# Mutations in a minibinder against Maeo_0138

The target is the protein Maeo_0138 from Methanococcus aeolicus, and the sequence used here may represent one domain of it.

Target sequence: MEKLSFEEGKFAVKFARINIECYLSGVHYVVDDLPPIFKKPRGVFTTLYTYPKRNLRGCIGIPEPVMPLIDALKEASISASVDDPRFPPVGRMELRDITIEISILTPPKLVEANSPADYLEKIKVGRDGLIIEYGTYRGLLLPQVPIEHNWDIGEYLANLCLKAGLPVDTWIKKKVNIYSFESQIFKELSPNGKIVEEK

The site includes the target strand C59 to I62 and the loop after it, which carries P63, E64 and V66. Around these lie target F45, the helical residues E75, S79 and D83, and the loop D84 to R86. The target strand Y137 to L140 and the stretch L162 to P167 complete the surface.

The starting minibinder has 94 residues: MTLLQEVRAAIFRIARKRSRKLFGGIFDEDDLLYQMFFLLAYINDREDFEYFHGLAERLYRRIARRTGDEEKIRRFRRMLREARLEFEERIRRR

The predicted pose of the binder on its target:
């Protein structure tokens, strides 16, 4: 359970803003003082909201810890700003009207289960994000998703299967792997303004 | 296996293989198709492209049959065409 400190979370948000600004301006950004935790593999999502209306403006993530956090954050922040096809690319001046939210995922850990009933005991809705794996099928749900949908644990697991392209009862009927993780969310309250951690 | 099940499985598999990037919190069919458009840009292999683009086309037709929103239908059709043109350009440069 290696979570970022508030100062590390602030670094992530500030880095994302500068990285997007530099990208939109065609300027190369070099980081001089990288906190060590950013060299470790972590999943991350970058979410952009309009300000003050707080409408979704882009949301791209690299959920699996397959590269150093700093590299994942570089890619996710750029992609959220210019590569989300639901929205036009963010304009150079538009970033002044956007707030940034960074979700940093803890490393996934296998949920040890001798039977399907063990998942009901070990997984906490609202705390745990989940990854399911069965053969070549994989799916992921972030911790806030079941809260947003008001799902109980059974509904959460059924929808995790569905997200992976699996029958909704696969977690009962088959030997699956389920991994849990948590998410830390750091966000600007206003463009380039005060940064807080969402609890 | 249903079309939506196949689409969801293909999205995750292609993302892991190519981009490693995904949208956050997506469940409706429009969002699935948008995510497929995003991922098509990361495919450089013709076999994978034809499979994934074909799936996107099938999802598009499902959406088009169920909606009266002609602007959306035209937009998605255009995006499918553009994804193929961009792919052919990427392969030609190689």
């Amino acid at each position: 359970m290696e979570k970022l400190s508030f100062e590390e979370g602030k670094f992530a948000v500030k880095f994302a803003r500068i990285n997007i600004e530099c990208y939109l301006s065609g300027v190369h950004y070099v980081v001089d003082d990288l906190p060590p935790i950013f060299k470790k593999p972590r999943g991350v999502f970058t979410t952009l909201y309009t300000y003050p209306k707080r409408n979704l403006r882009g949301c791209i993530g690299i959920p699996e810890p397959v590269m150093p956090l700093i590299d994942a954050l570089k890619e996710a922040s750029i992609s959220a700003s210019v590569d989300d096809p639901r929205f036009p690319p963010v304009g150079r001046m538009e970033l002044r009207d956007i707030t940034i939210e960074i979700s940093i995922l803890t490393p996934p850990k296998l949920v040890e289960a001798n039977s399907p009933a063990d998942y009901l005991e070990k997984i906490k809705v609202g705390r745990d994000g989940l990854i399911i794996e069965y053969g070549t099928y994989r799916g992921l749900l972030l911790p806030q998703v079941p809260i947003e949908h008001n799902w109980d644990i059974g509904e959460y697991l059924a929808n995790l299967c569905l997200k992976a392209g699996l029958p909704v009862d696969t977690w009962i009927k088959k030997k699956v792997n389920i991994y849990s993780f948590e998410s830390q969310i750091f966000k600007e309250l206003s463009p380039n303004g005060k940064i807080v951690e969402e609890k | 296996m249903t079309l939506l099940q196949e689409v969801r499985a293909a999205i995750f598999r292609i993302a892991r293989k190519r981009s490693r990037k995904l949208f956050g919190g997506i469940f409706d069919e429009d969002d699935l198709l948008y995510q497929m458009f995003f991922l098509l840009a990361y495919i450089n292999d013709r076999e994978d492209f034809e499979y994934f683009h074909g799936l996107a086309e099938r999802l598009y037709r499902r959406i088009a049959r169920r909606t009266g929103d002609e602007e959306k239908i035209r937009r998605f059709r255009r995006m499918l065409r553009e994804a193929r043109l961009e792919f052919e350009e990427r392969i030609r440069r190689r």

Binder helix 1 lies against target E64, Y137 to G139, and the region around K163. The binder loop that follows runs along target I60 to P63, while helix 2 covers target P85 with binder Y34 and F38. All structures and binding effects here are computed predictions, not experimental measurements.

## F12W, L22F and F23I

In the starting design, binder F12 in helix 1 touches target E64, R138 and G139. In the binder loop, L22 rests on target P63 and pairs its backbone with target G61, while F23 contacts target I60 and D84 to R86.

This mutant outperforms the start by a wide margin in silico and becomes the running best. Binder W12 retains target E64 and R138, F22 keeps the leucine's contacts, and the smaller I23 touches only target I60 and P85. Next door, the backbone of binder G24 gains hydrogen bonds to target R86 and the backbone of target C59. The loop may now sit better along the strand, though no single mutation can take the credit.

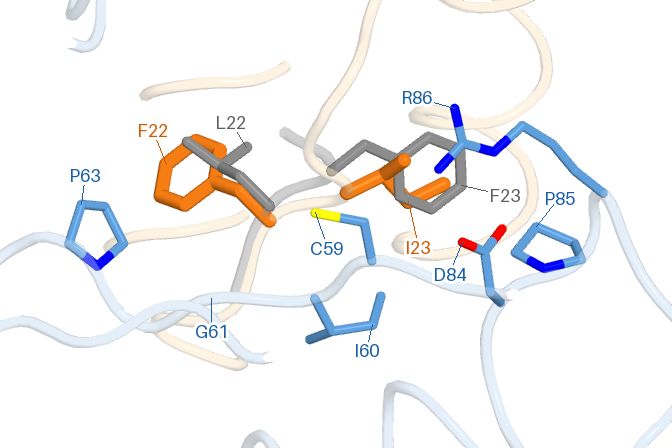
Binder F23I and L22F near target I60, G61, P63 and P85, with old side chains gray, new ones orange and target residues blue. Only one of the repeated predictions is pictured each time, with dashes for its possible hydrogen bonds; some don't hold up in repeat predictions, and the text doesn't count them.

## K21N

Binder K21, in the loop, lies across target I60 and I62, forms a salt bridge with E75 and hydrogen-bonds to S79. With asparagine here, the design badly underperforms the running best in silico.

The binder can no longer be placed reliably on the target. Asparagine is short and neutral, so it probably replaces neither lysine's hydrocarbon stem nor its charged tip.

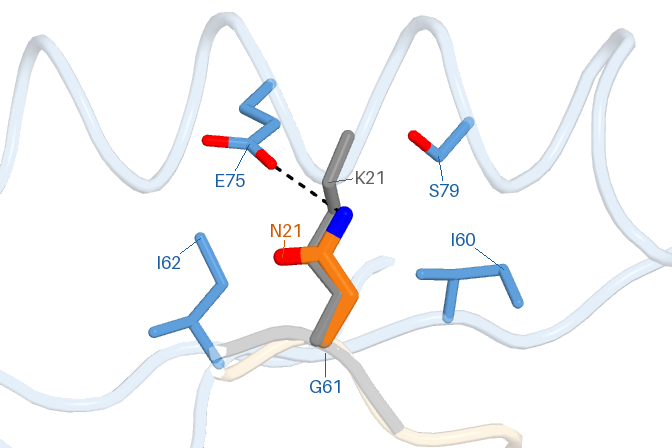
Binder K21N beside target I60, I62, E75 and S79.

## M1L, R8I and G24Q

Binder M1, at the chain's start, touches target Y137. Binder R8 in helix 1 contacts target L162, K163 and G165 and hydrogen-bonds to the L162 backbone, while binder G24 bonds to target C59 and R86. The mutant underperforms in silico.

Binder L1 only grazes target Y137, and I8 contacts target K163 to G165 without the hydrogen bond. Binder Q24 keeps its backbone bonds and adds side-chain contact with target F45, C59 and L142. Helix 1 also loses contacts with target Y137 and E64, so a looser helix may contribute.

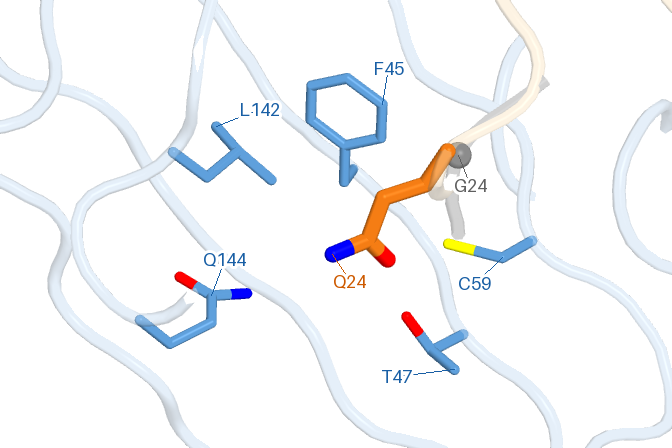
Binder G24Q near target F45, C59 and L142.

## R8N, W12R and I26L

Binder R8 bonds to the backbone of target L162, W12 lies against target E64 and R138, and loop residue I26 skims target R86. In silico, the combination underperforms by a large margin.

Binder N8 preserves the hydrogen bond, and L26 reaches target K163. Binder R12 forms a salt bridge with target E64, but binder R16 loses its own. The new arginine also sits near target R138, so the mutant may add repulsion while merely trading one bridge for another.

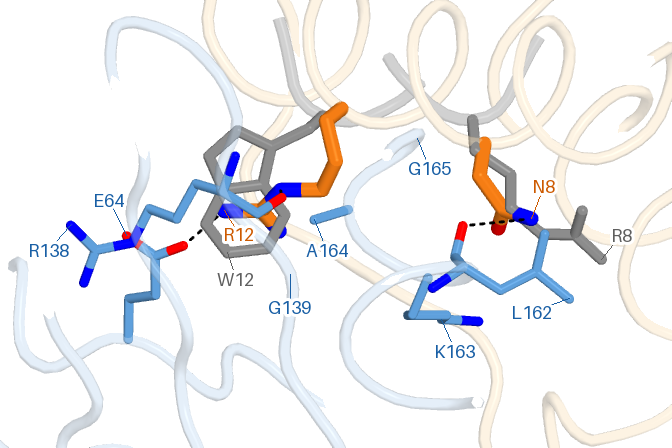
Binder W12R and R8N with target E64, R138, L162 and K163.

## Q5F, G24E and Y42H

Binder Q5 in helix 1 touches target G165, G24 bonds to target C59 and R86, and Y42 in helix 2 has marginal contact with target S79 and D83. This mutant strongly underperforms in silico.

No dependable bound arrangement emerges, so contacts cannot identify the cause. One possibility is that glutamate fits poorly where glycine meets the target strand.

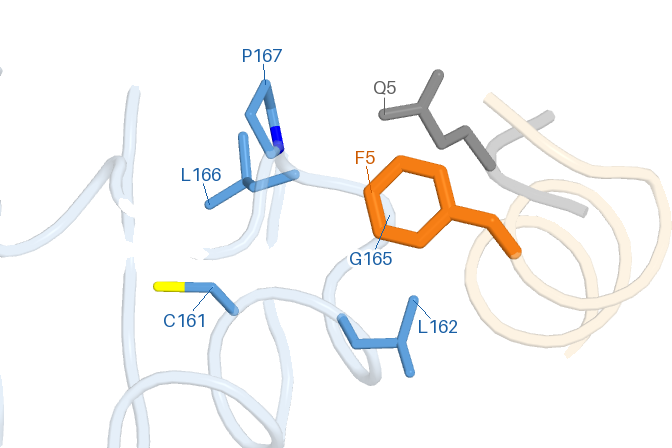
Binder Q5F near target L162, G165 and L166.

## R20H

Binder R20, in the loop, touches target V66 and forms a salt bridge with target E64. Histidine outperforms it in silico, and the mutation is carried forward.

Binder H20 keeps the contact with target V66 but not the bridge, and binder K21 gains close contact with target E75. A smaller, mostly neutral neighbor may help the lysine settle.

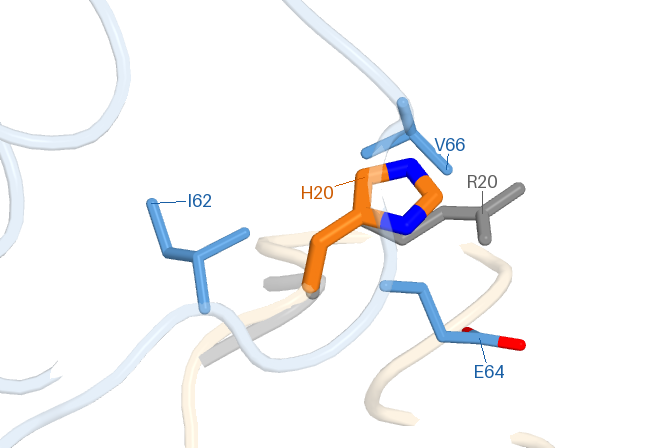
Binder R20H with target I62, E64 and V66.

## G24I

Binder G24 holds target C59 and R86 through backbone hydrogen bonds alone. The isoleucine mutant underperforms the running best heavily in silico.

Both bonds survive, and the side chain adds contact with target F45 and C59, so lost contacts do not explain the result. The loop may need a backbone shape that is easy for glycine and strained for other residues, which would also fit the G24Q and G24E mutants.

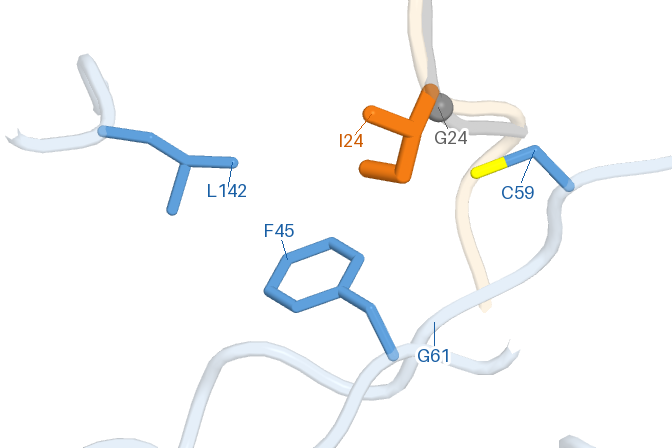
Binder G24I beside target F45, C59, G61 and L142.

## H20R, K21Y and I23F

In the binder loop, H20 touches target V66, K21 pairs with target E75, and I23 rests on target I60 and P85. Changing all three gives a design that greatly underperforms in silico.

Binder Y21 hydrogen-bonds to target E75 but cannot form the salt bridge. Binder R20 keeps target V66, F23 adds target R86, and G24 loses its bond to that arginine. The missing lysine charge is a plausible cost, but it cannot be separated from the two reversions.

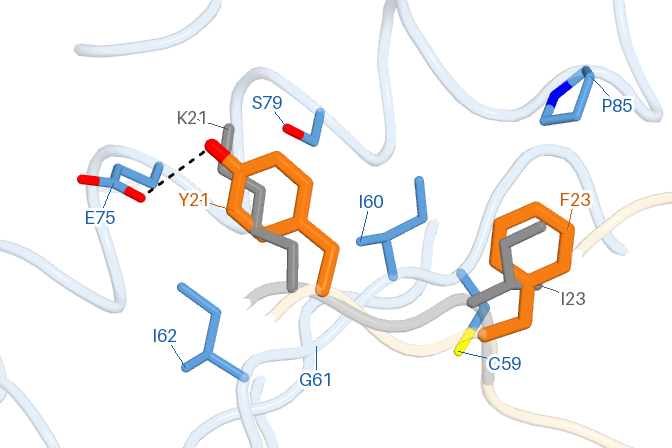
Binder K21Y and I23F among target I60, I62, E75, S79 and P85.

## R8D, I23E and G25W

Binder R8 now bonds to the backbone of target K163, I23 contacts target I60 and P85, and loop residue G25 lightly brushes target R86. The mutant underperforms severely in silico.

Its position on the target is uncertain. A carboxylate at binder position 23 probably suits the nonpolar target I60 and P85 poorly, although either other mutation could contribute.

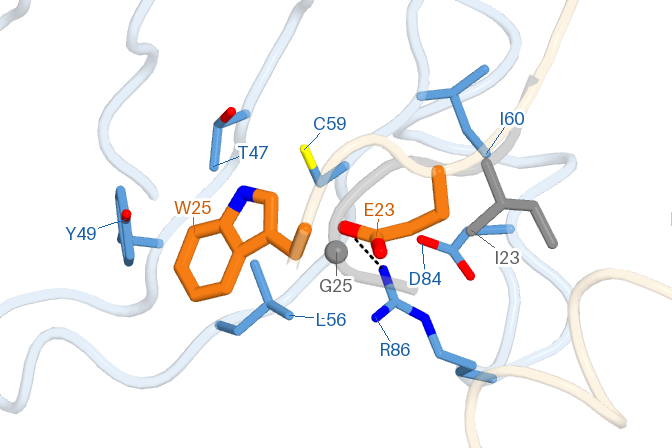
Binder I23E and G25W near target C59, I60, D84 and R86.

## R8Y, I14F and G24F

Binder R8 contacts target K163, I14 in helix 1 has no consistent target partner, and G24 bonds to target C59 and R86. In silico, this set underperforms by a wide margin.

Binder Y8 lies on target L162 and K163, and F14 stays off the interface. Binder F24 reaches target F45, C59, L142 and Q144 but loses the bond to R86. Binder I23 also leaves target I60, and binder R16 loses its salt bridge. Given G24I, replacing the glycine is the likeliest cause.

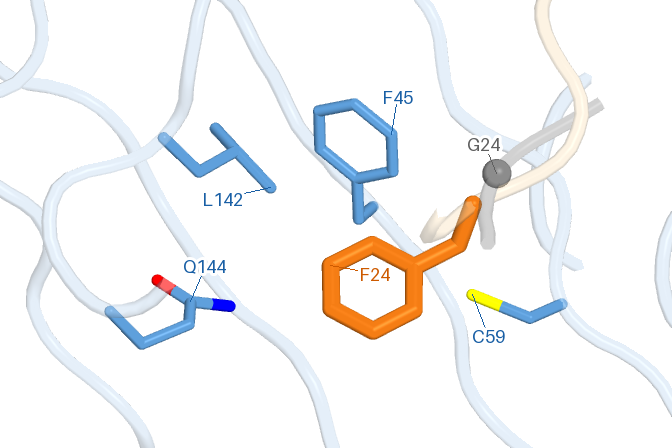
Binder G24F with target F45, C59, L142 and Q144.

## R8Y, S19T and M79K

Binder R8 contacts target K163, loop residue S19 has no consistent target partner, and M79 in helix 4 touches target P85. The mutant outperforms in silico, and all three mutations join the running best.

Binder Y8 covers target L162 and K163, T19 stays off the interface, and K79 hydrogen-bonds to the backbone of target P85. Binder D31 gains a salt bridge with target R86. These polar links may help, as may removing a positive charge beside target K163, but their effects are not isolated.

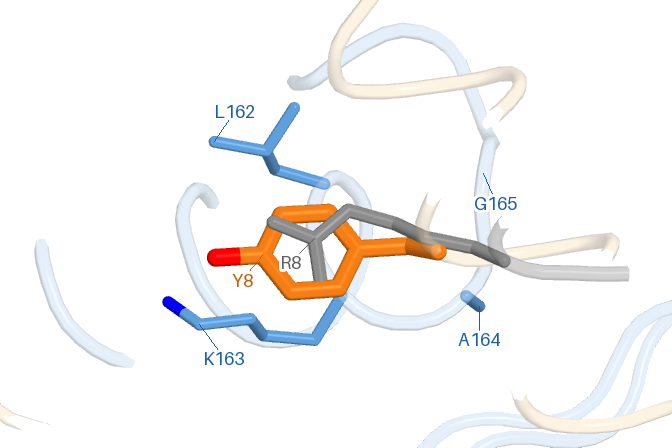
Binder R8Y beside target L162 to G165.

## F22V

Binder F22 touches target P63 and pairs its backbone with target G61. Valine performs about equally in silico, and F22 stays.

Binder V22 keeps both interactions and also meets target F45. Leucine, phenylalanine and valine all make the backbone bond, which suggests that it matters more than side-chain size.

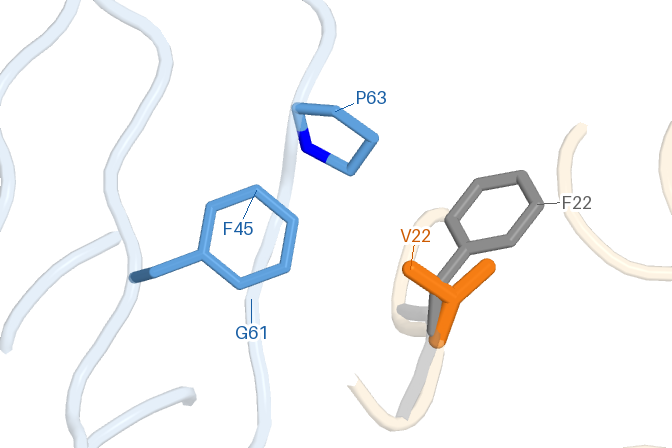
Binder F22V with target F45, G61 and P63.

## R16Y, K21S and Y42N

Binder R16 in helix 1 bridges to target E64 and lies against target R138. Binder K21 spans target I60 and I62 to reach E75, while binder Y42 grazes target S79 and D83. Together the mutations underperform in silico.

Binder Y16 scarcely reaches target R138, and N42 has no lasting contact. Binder S21 keeps only a hydrogen bond to target E75. Losing both salt bridges and the lysine's nonpolar contacts probably explains the decline.

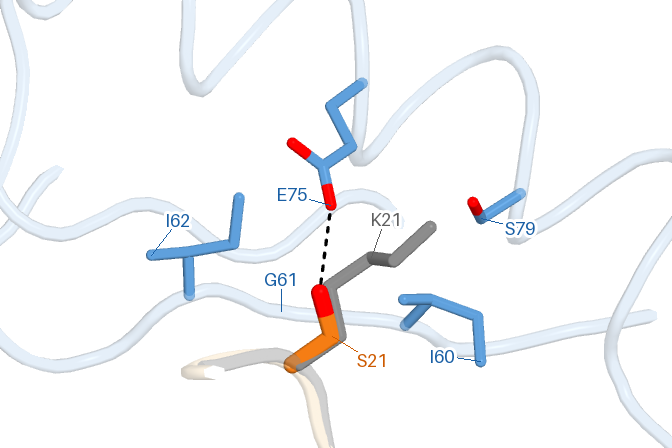
Binder K21S near target I60, I62, E75 and S79.

## W12Q, K21H and I23Q

Binder W12 now touches target E64, R138 and L140, K21 bridges to target E75, and I23 contacts target I60 and R86. The result underperforms sharply in silico.

The prediction yields no trustworthy complex. Judging by K21N, losing the lysine could be enough, and making two hydrophobic side chains polar may add to the cost.

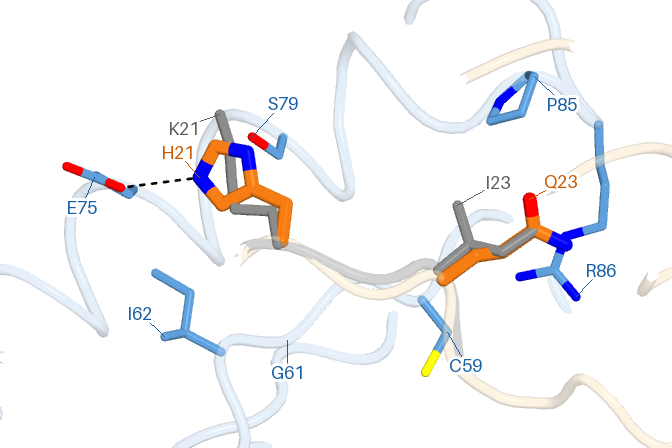
Binder K21H and I23Q with target I62, E75, S79, P85 and R86.

## Q5I, R16A and K21H

Binder Q5 touches target G165 and bonds to the backbone of target L166. Binder R16 and K21 form salt bridges with target E64 and E75, respectively. In silico, the mutant greatly underperforms the running best.

Binder I5 contacts target L162 and G165 without a hydrogen bond, and A16 loses steady contact. Binder H21 still lies on target I60 and I62 and hydrogen-bonds to E75. As with tyrosine and serine, a neutral bond may be a poor substitute for the charge pair, though the other losses could matter too.

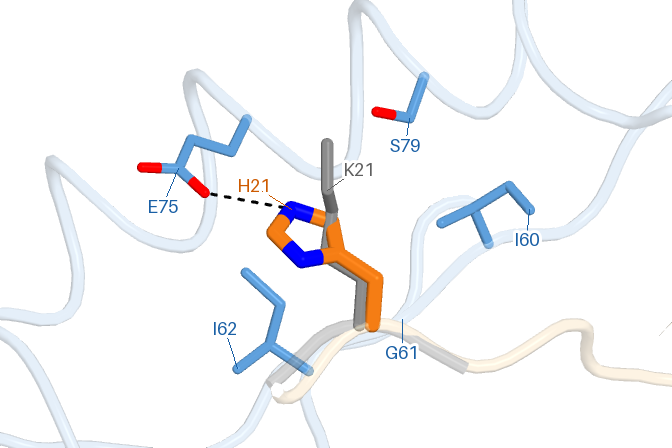
Binder K21H beside target I60, I62, E75 and S79.

## Q5T, A9V and W12Y

Along binder helix 1, Q5 meets target G165 and L166, A9 touches target Y137, and W12 contacts target E64, R138 and L140. The mutant roughly ties the running best in silico and is not carried forward.

Binder T5 and V9 make only faint contact around target L162 to G165. Binder Y12 hydrogen-bonds to target E64 and R138 and lies along R138 to L140. Either this helix face is tolerant, or gains and losses cancel.

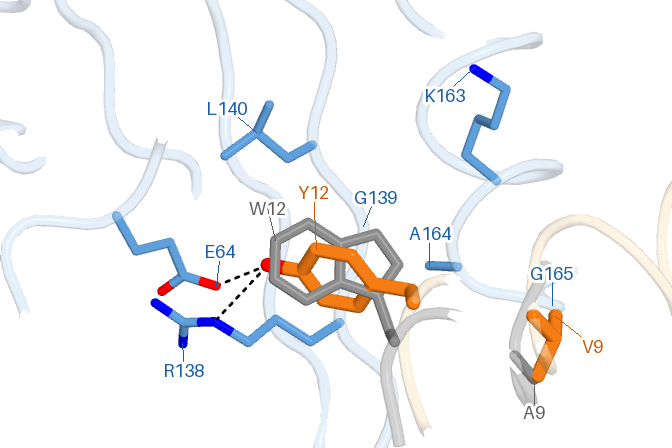
Binder W12Y and A9V near target E64, R138, L140 and K163.

## W12E, G25P and F27S

Binder W12 rests against target E64, R138 and L140. In the binder loop, the G25 backbone bonds to target R86, while F27 has no stable target contact. Performance in silico is essentially unchanged, so the running best stands.

Binder P25 keeps the backbone bond, and S27 remains off the interface. Binder E12 touches target R138 but approaches the like-charged target E64, and binder R16 loses its salt bridge. The contacts do not explain why this costs so little.

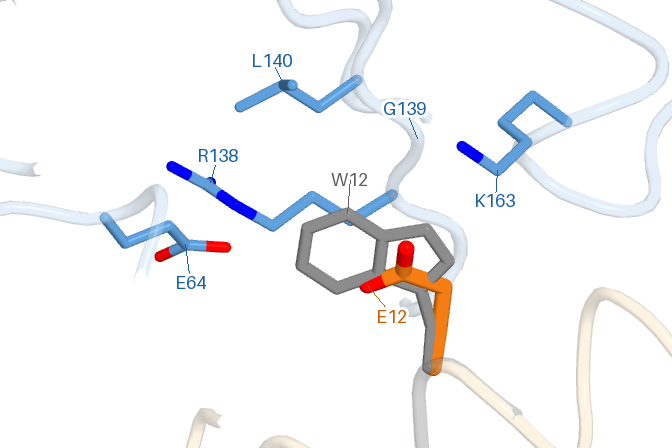
Binder W12E with target E64, R138 and L140.

## The design with R8Y, F12W, S19T, R20H, L22F, F23I and M79K

The overall best carries these seven mutations and far outperforms the start in silico, with a confidently predicted interface.

Final sequence: MTLLQEVYAAIWRIARKRTHKFIGGIFDEDDLLYQMFFLLAYINDREDFEYFHGLAERLYRRIARRTGDEEKIRRFRRKLREARLEFEERIRRR

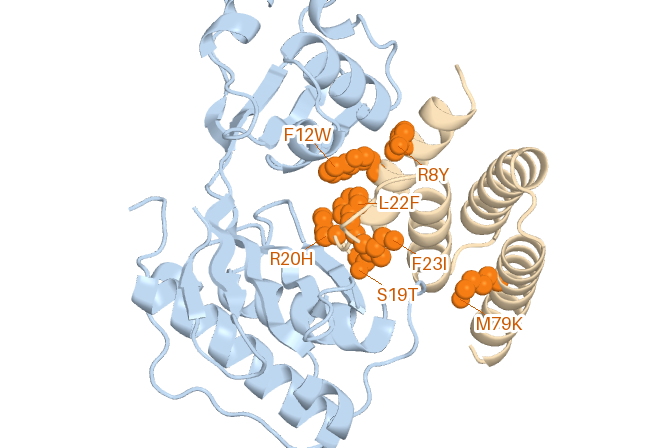
The final complex, with the target pale blue, the binder pale orange and side chains that differ from the start as orange spheres.

## What the target wants from a binder

The predictions favor a binder loop that pairs its backbone with target G61 and C59 through positions 22 and 24. The clearest side-chain preferences, each supported by a single mutation, are lysine at 21, crossing target I60 and I62 to reach E75 and S79, and glycine at 24. Histidine is favored over arginine at binder position 20, and phenylalanine and valine serve equally at 22. Isoleucine at 23 appears to suit target I60, though that evidence comes from combined mutations.

Around the loop, the favored design covers target P85 with binder Y34, F37 and F38, which are never varied. Binder D31 and K79 add polar links to target R86 and P85. Helix 1 seems more permissive: the best design has Y8, W12 and R16, but mutants with tyrosine or glutamate at 12 keep pace.

The predictions argue most strongly against replacing binder K21 or G24, since every such mutant underperforms, even when it adds contacts. More tentatively, they disfavor arginine at binder position 12, beside target R138, and polar or acidic side chains at binder position 23.